Interviewer: Which surface of the target does this antibody Fv cover?

Designer: It covers strands and neighbouring loops of a GNAT family N-acetyltransferase from Pseudoalteromonas. Every structure and outcome here is computed, and none is confirmed by experiment.

Interviewer: The target sequence is: MRIGITEQQHVLRLDDQYDCSHLIVINEVPIGTLKYQTHAQYIEIMQLQIHPLHQNKGYGKAVIEQVITSAQSKPIKLTVLKNNPALELYKRLGFTITDENNYEYHMQTRATRS

The starting design is: VH: QVQLQESGPGLVKPSETLSLTCTVSGFSGGIAGLHWVRQAPGKGLEWLGVIFYSEQTEYNTPFTSRLTISVDTSKNQFSLKLSSVTAADTAVYYCARNESHTLKHWGQGTLVTVSS VL: EIVLTQSPDFQSVTPKEKVTITCRASQSDYSEVHWYQQKPDQSPKLLIKHFDKLASGIPSRFSGSGSGTDFTLTINSLEAEDAATYYCQQNDGYPATFGQGTKLEIK

Predicted structure:
């Protein structure tokens, strides 16, 4: 699956790896990894890591937005540690908490209804 | 071993605010989200809402303007406030604990009657 | 919102018979249905989680099945203690919703 920023100077894409892993590439430079799996009823995001030198530039948001778009009607599920900065990104992208334990939130996308 | 107990006034006057507390005890469960569910006499179960320790809340659509659910994490206490009540809000109110998207642990319920 | 419609609303049954209760979701949203039993003057009790998994401590005469929008609770040999109202529920999409209930009585 490819995720790209159209026009301008940046091309962001996912290069397939083994085991549901994908490299996140900008201008031919790997900047992080995304691990996700497509199940019959949902998509599971298992890992999103952006290299520290490339963080806080909107790349994580762009990657997750592409996964949301490609999921069509399937919900996207993930588990995130409560102290992980990505928690706030997922909330902004429409994930809601559906379960928790002492250390983790389980989050899922939902359809927005008007 | 997780136990939930609803508490609050059993009689509330119309137009006033219904206020309930759910206290969670027992050490086996850890932290989990908490739901409120009610049941009018002779009727079915009606989901009101849920809160997680993050303070994220989700409310059933008819209640979004009247319902507030909150948590005091230091006391493991959850609160429900339902404003502007009418006789239609007379019900048994349950709190129930979230476990893997199910409602496994329920309180015993408390009847709240809305009457002049 | 996902509406869950149970059938039948009421059933009078003879002990040791097989009982089937259905729950239909108004849309296929990939949510899993759970089943609860409520006896008179008691709190609901979880019976079946994730449409087909028996909850801890529940007798094996209870089972669940389903796919898509159609789900079923089965009691294979009804016992007198099974007289209760049964509810299906979905809790993966907000608002969470319950079916309207199915009351079982013993003849």
């Amino acid at each position: 699956m490819r995720i790209g920023i159209t026009e301008q100077q940046h091309v962001l894409r996912l290069d397939d790896q083994y085991d549901c892993s994908h490299l996140i590439v900008i201008n031919e430079v790997p900047i992080g990894t995304l691990k996700y799996q497509t199940h019959a009823q949902y998509i599971e995001i298992m890992q999103l890591q952006i290299h520290p030198l490339h963080q806080n530039k909107g790349y994580g948001k762009a990657v997750i937005e592409q996964v949301i778009t490609s999921a069509q009607s399937k919900p996207i599920k993930l588990t995130v540690l409560k102290n992980n900065p990505a928690l706030e990104l997922y909330k902004r992208l429409g994930f809601t908490i559906t379960d928790e334990n002492n250390y983790e939130y389980h989050m899922q996308t939902r359809a927005t209804r008007s | 071993q997780v136990q939930l107990q609803e508490s609050g006034p059993g009689l509330v006057k119309p137009s006033e605010t219904l206020s309930l507390t759910c206290t969670v005890s027992g050490f086996s469960g850890g932290i989990a989200g908490l739901h409120w569910v009610r049941q009018a006499p002779g009727k079915g179960l009606e989901w009101l809402g849920v809160i997680f320790y993050s303070e994220q809340t989700e409310y059933n659509t008819p209640f979004t303007s009247r319902l507030t659910i909150s948590v005091d994490t230091s006391k493991n206490q959850f609160s429900l406030k339902l404003s502007s009540v009418t006789a239609a809000d007379t019900a048994v109110y349950y709190c129930a604990r979230n476990e893997s998207h199910t409602l496994k642990h329920w309180g015993q319920g408390t009847l709240v009657t809305v009457s002049s | 919102e996902i509406v869950l419609t149970q059938s039948p609303d009421f059933q009078s049954v003879t002990p040791k018979e097989k009982v089937t209760i259905t729950c239909r979701a108004s849309q296929s949203d990939y949510s899993e249905v759970h089943w609860y039993q409520q006896k008179p003057d008691q709190s609901p009790k979880l019976l079946i989680k994730h449409f087909d998994k028996l909850a801890s401590g529940i007798p094996s005469r209870f089972s669940g099945s389903g796919s898509g929008t159609d789900f079923t609770l089965t009691i294979n040999s009804l016992e007198a203690e099974d007289a209760a109202t049964y509810y299906c529920q979905q809790n993966d999409g907000y608002p969470a919703t319950f079916g309207q209930g199915t009351k079982l009585e013993i003849k």

Numbering runs sequentially along each chain, and binder residues carry VH or VL. Each variant builds on the template, the best design so far, which only an improvement replaces. What does VL D92L do?

Designer: VL D92, in CDR-L3, hydrogen-bonds through its backbone to target Q108. With leucine, predicted affinity is far lower, and no reliable pose emerges. Leucine has the same backbone, so that bond alone doesn't explain it.

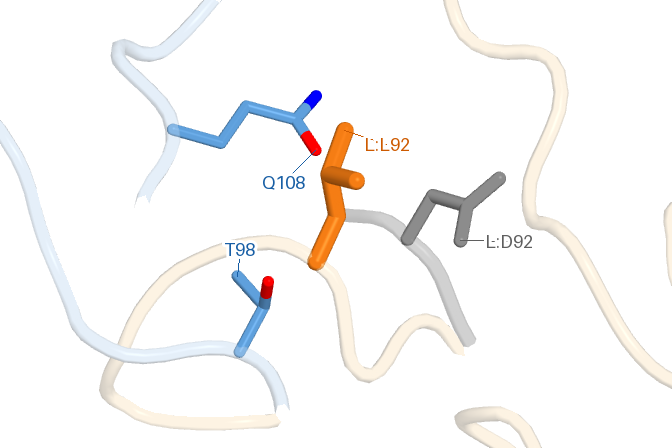
VL D92L beside target T98 and Q108, with the old side chain gray, the new one orange and target residues blue. Here and below, any dashes link polar atoms that lie close in one sampled model; the text counts only contacts that most of the models share.

Interviewer: What about VH F52Q?

Designer: This CDR-H2 phenylalanine lies against target I97, T98, D99 and E100. Predicted affinity is much lower, with no trustworthy placement. Flexible, polar glutamine probably cannot replace a broad ring resting on the strand.

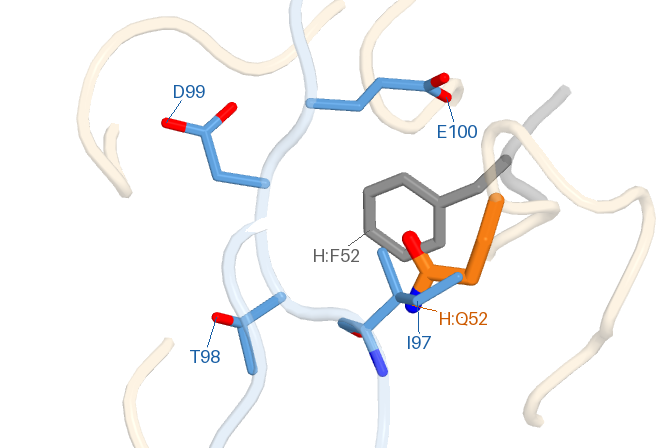
VH F52Q overlaid on the template pose, with target I97 to E100.

Interviewer: And VH N98Y, in CDR-H3?

Designer: The asparagine hydrogen-bonds to target D99 and the backbone of T98. Tyrosine gives lower predicted affinity and an uncertain pose. A short amide likely suits these polar partners better than a bulky ring.

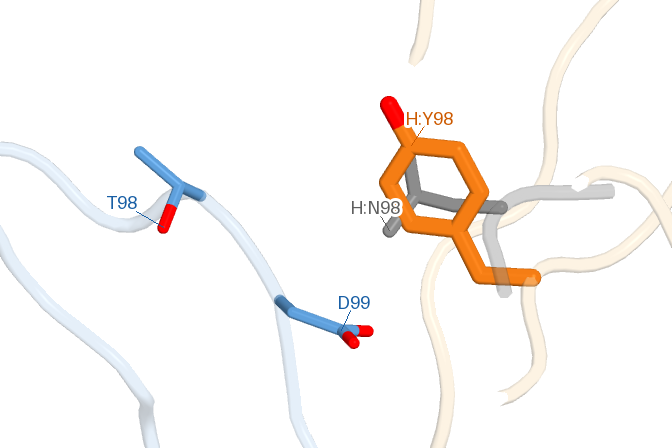
VH N98Y with target T98 and D99.

Interviewer: How does VH S54F fare?

Designer: The serine sits against target Y105. Predicted affinity falls sharply, and the binding arrangement is unresolved. There may be too little room for phenylalanine.

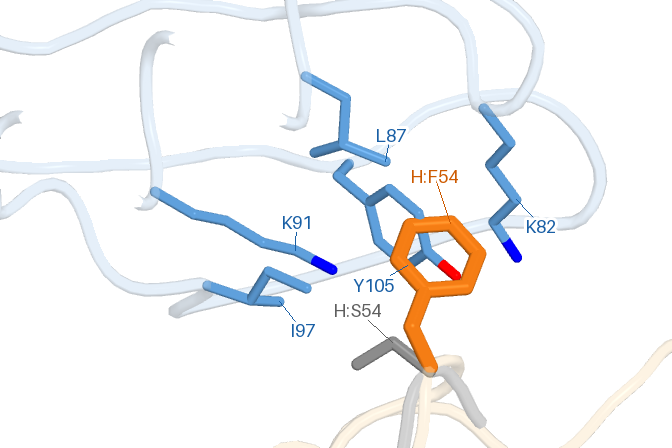
VH S54F on the template pose, near target K82, K91 and Y105.

Interviewer: Suppose VH F52L comes with VL Y30L?

Designer: VH F52 covers the target strand, while VL Y30, in CDR-L1, contacts target Q41, K74 and P75 and hydrogen-bonds to S73. The pair has far lower predicted affinity and no dependable pose. Losing the ring over the strand may contribute, but neither edit is isolated.

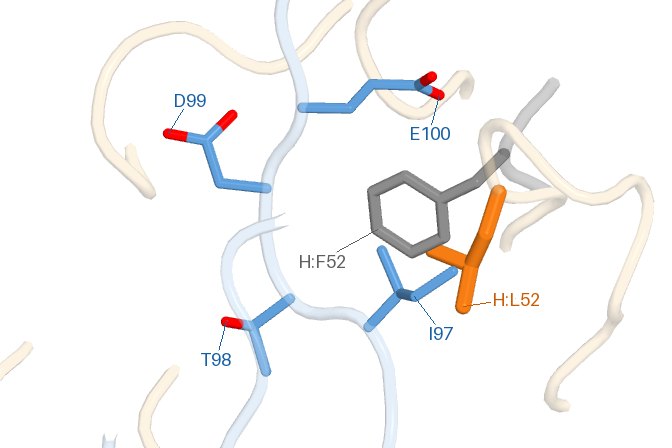
VH F52L on the template pose, with target I97 to E100.

Interviewer: What happens with VH G33A?

Designer: This CDR-H1 glycine only grazes target E100. Predicted affinity is much lower, and the Fv's placement is unclear. So slight a contact explains little; perhaps the loop needs glycine's compactness or backbone freedom.

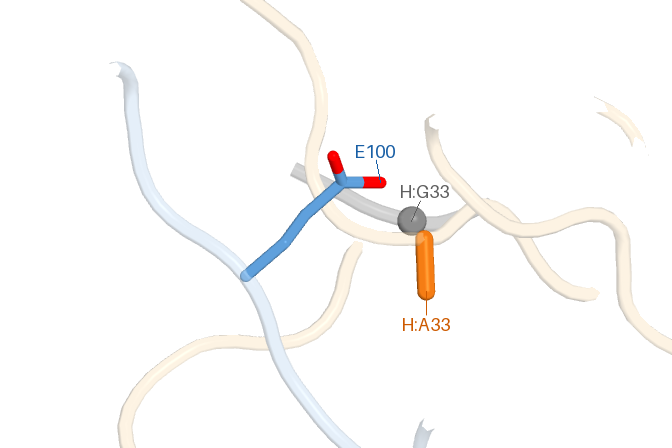
VH G33A on the template pose, beside target E100.

Interviewer: And VH I31L with VH Q56Y?

Designer: VH I31 rests on target E100, and its backbone bonds to N102. VH Q56 lies against target T96 and I97, hydrogen-bonding to the latter's backbone. Together the edits leave predicted affinity far lower, without a credible pose. Altered branching or the missing amide could be responsible.

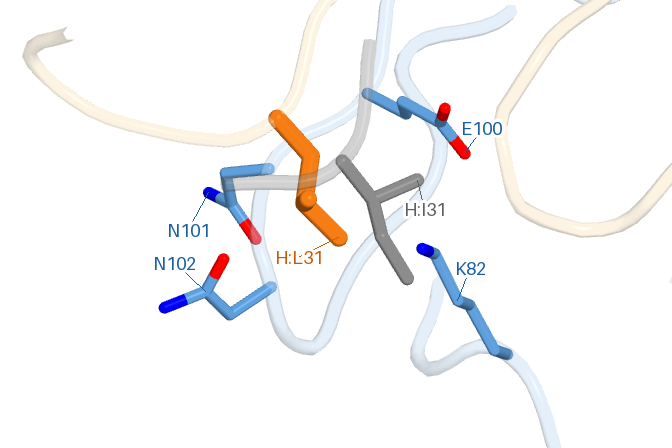
VH I31L with target K82, E100, N101 and N102.

Interviewer: What about VH G30D with VH Q56L?

Designer: The glycine just brushes target N102, and the glutamine bonds to the target I97 backbone. Predicted affinity is again much lower, and the pose is undetermined. Leucine's side chain cannot hydrogen-bond, and aspartate may be unwelcome near an acidic stretch, though their effects can't be separated.

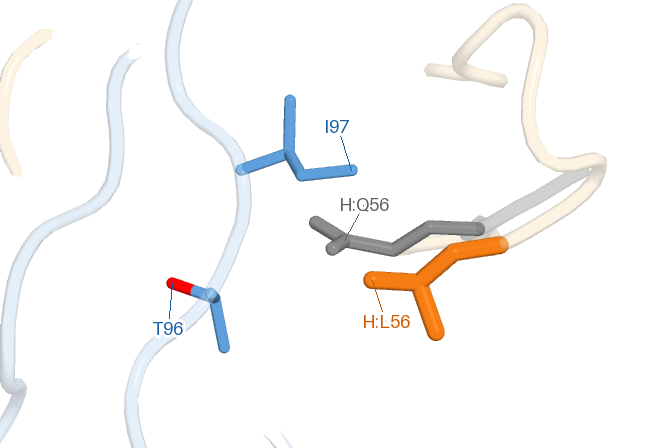
VH Q56L on the template pose, with target T96 and I97.

Interviewer: And VH A32V alongside VH F52L?

Designer: The alanine scarcely reaches target E100, where the phenylalanine's contact patch ends. This variant's predicted affinity is far lower, with no convincing pose. That fits a need for the ring, although valine's bulk might also matter.

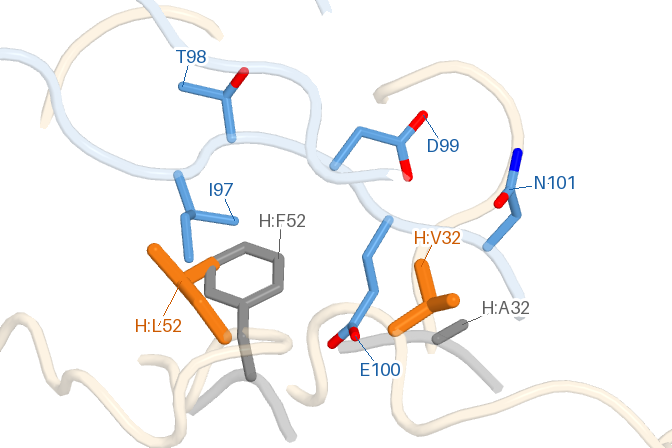
VH A32V and VH F52L on the template pose, with target I97 to N101.

Interviewer: What does VH E58G do?

Designer: The glutamate forms a salt bridge with target R110. Removing it makes predicted affinity much lower and the placement unreliable. The charge pair probably helps anchor CDR-H2, and glycine may also loosen the backbone.

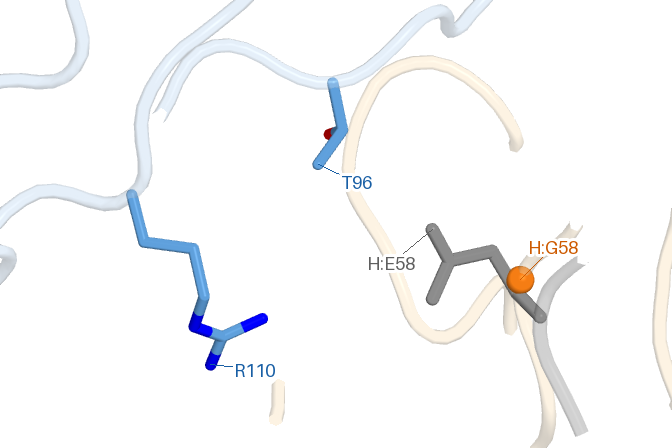
VH E58G with target T96 and R110.

Interviewer: How about VL Y30R?

Designer: The tyrosine touches target Q41 and the S73 to P75 loop. With arginine, predicted affinity is higher, so this becomes the template. Arginine lies against target P75 and A111 and hydrogen-bonds to Q108 and the T109 backbone. Its reach and multiple hydrogen-bond donors likely suit that strand. Elsewhere, target T96 gains bonds from VH Q56 and VH E58, plus packing from VL Y94.

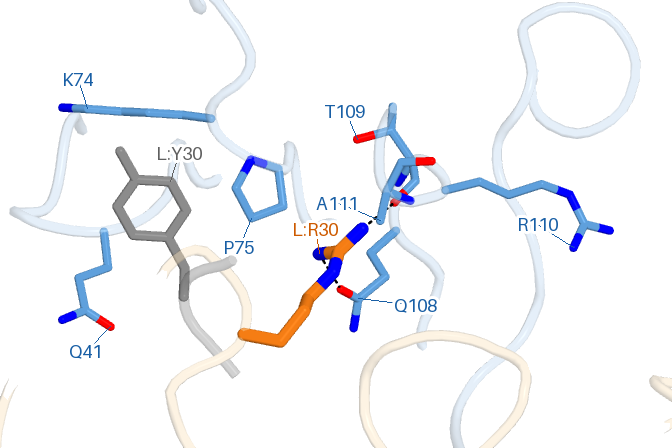
VL Y30R with target Q41, P75 and Q108 to A111.

Interviewer: What about VH I31S with VH F52H?

Designer: Both old side chains touch target E100, with VH F52 extending to I97 and the VH I31 backbone bonding to N102. Predicted affinity drops steeply, and no pose is well supported. Smaller, more polar residues may sacrifice packing, though neither can be singled out.

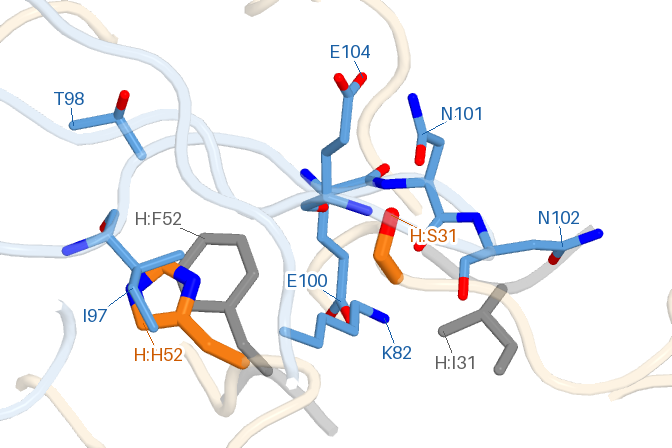
VH I31S and VH F52H on the template pose, near target I97, T98, E100 and N102.

Interviewer: And VH H101F with VL R30Y?

Designer: The CDR-H3 histidine hydrogen-bonds to target T98 and contacts D99, while the arginine bonds to target Q108 and T109. Far lower predicted affinity follows, with an unresolved pose. Undoing the arginine's gain probably costs something, and phenylalanine cannot supply histidine's hydrogen bond, but their shares are unknown.

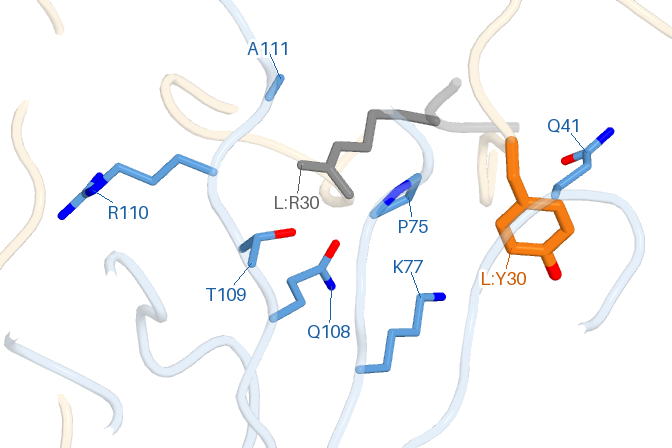
VL R30Y on the template pose, near target P75, Q108 and T109.

Interviewer: How does VL D92L behave in this template?

Designer: Here the aspartate only skims target T98 and Q108. Once more predicted affinity is much lower, without a reliable placement. The contacts leave this unexplained.

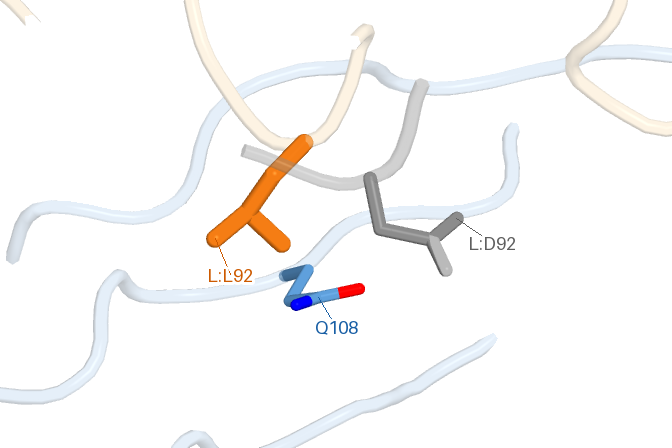
VL D92L beside target Q108.

Interviewer: What of VH A32N with VH Q56F?

Designer: The alanine grazes target E100, and the glutamine now bonds to both target T96 and the I97 backbone. Predicted affinity comes out lower. Asparagine bonds to target D99 and contacts E100, while phenylalanine rests against target K91 and I97 without glutamine's bonds. Despite some gains elsewhere, VH E58 loses its bond to target T96 and its salt bridge with R110. The new contacts apparently don't repay the disrupted polar network.

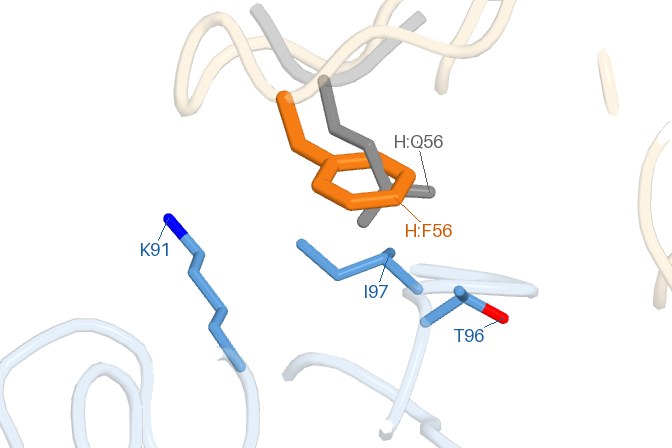
VH Q56F with target K91, T96 and I97.

Interviewer: And VL D29R?

Designer: The aspartate lightly touches target Q41, S73, P75 and A111. Arginine makes predicted affinity far lower and leaves the pose in doubt. Those faint contacts give no clear cause, though another positive charge beside VL R30 might be unfavorable near the target's basic residues.

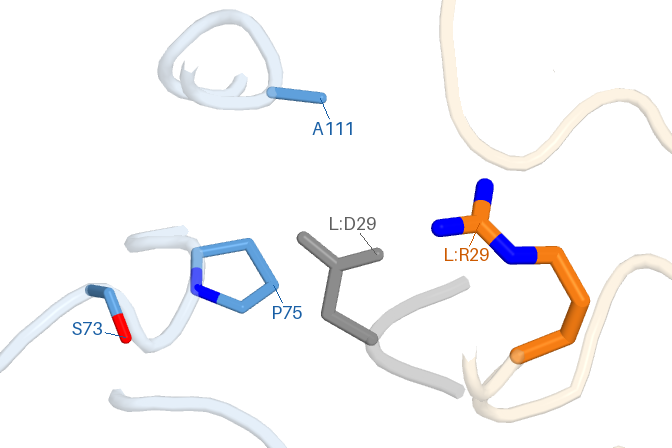
VL D29R on the template pose, with target S73, P75 and A111.

Interviewer: What does VL Y94L do?

Designer: This CDR-L3 tyrosine lies over target T96 and T98 and hydrogen-bonds to the I97 backbone. Predicted affinity is much lower. Leucine hardly reaches target I97 and T98, VH Q56 loses hold of target T96, and VH I31 loses its bond to target N102. Tyrosine's length and hydroxyl probably help seat the wider interface.

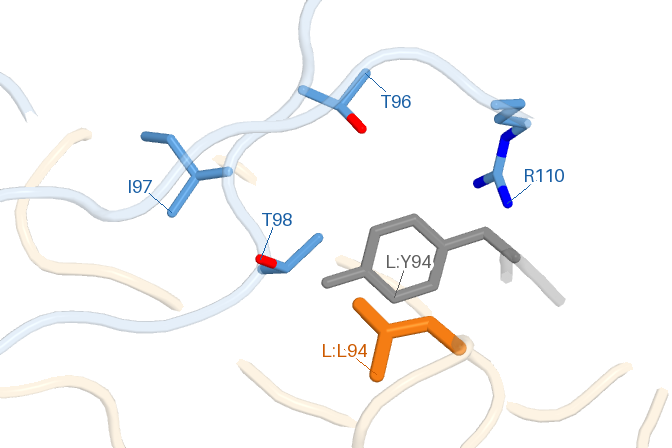
VL Y94L with target T96, I97, T98 and R110.

Interviewer: And VH Y53S with VL D92Y?

Designer: VH Y53 leans on target E100 and bonds to it through the backbone, while VL D92 skims target T98 and Q108. The pair gives higher predicted affinity, and both edits enter the template. Serine keeps the backbone bond and adds hydrogen bonds to target E100 and Y105; the new tyrosine remains marginal. VH G30 gains a backbone bond to target N102 and VL R30 adds bonds to target T109 and the R110 backbone, although VH I31 stops packing against E100. Serine's bonds are a plausible cause, but neither edit appears alone.

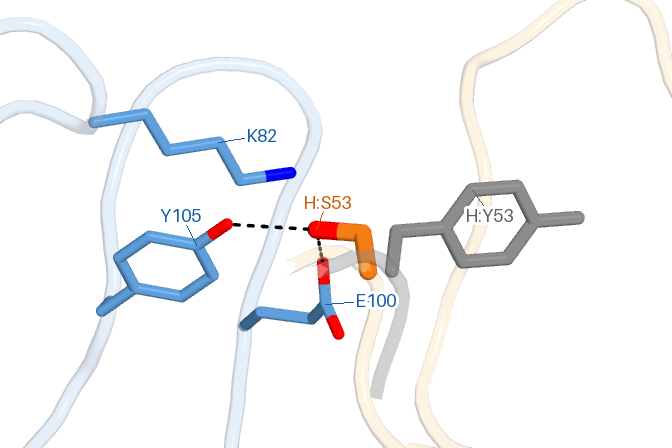
VH Y53S with target K82, E100 and Y105.

Interviewer: Which design is best overall?

Designer: The one carrying VH Y53S, VL Y30R and VL D92Y. Its predicted affinity is far higher than the starting design's, with moderate confidence in the modelled interface.

Its sequence is: VH: QVQLQESGPGLVKPSETLSLTCTVSGFSGGIAGLHWVRQAPGKGLEWLGVIFSSEQTEYNTPFTSRLTISVDTSKNQFSLKLSSVTAADTAVYYCARNESHTLKHWGQGTLVTVSS VL: EIVLTQSPDFQSVTPKEKVTITCRASQSDRSEVHWYQQKPDQSPKLLIKHFDKLASGIPSRFSGSGSGTDFTLTINSLEAEDAATYYCQQNYGYPATFGQGTKLEIK

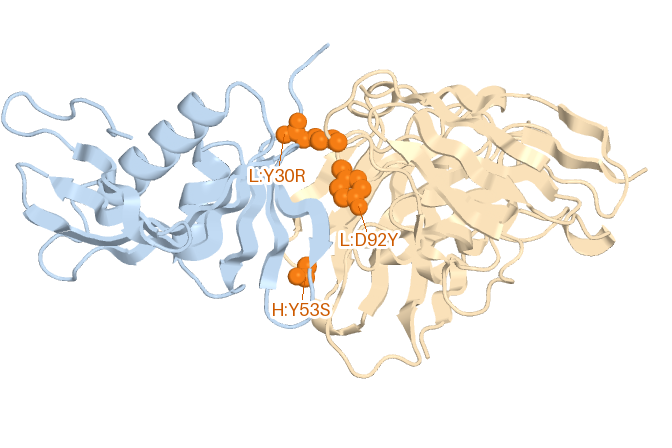
The final complex, with the target pale blue, the binder pale orange and side chains differing from the start as orange spheres.

Interviewer: So what does this target want from a binder?

Designer: The predictions favor packing and hydrogen bonding along target T96 to E100. That means aromatic rings at VH F52 and VL Y94, a short amide at VH N98, and an acid at VH E58 facing target R110. Arginine at VL 30 extends the grip to target Q108 and T109. Paired edits suggest, less firmly, keeping polar VH Q56 and VH H101, and combining serine at VH 53 with tyrosine at VL 92.

They disfavor added bulk at VH G33 and VH S54, arginine at VL 29, leucine at VL 92, and trading hydrogen bonds along the target strand for purely hydrophobic contact.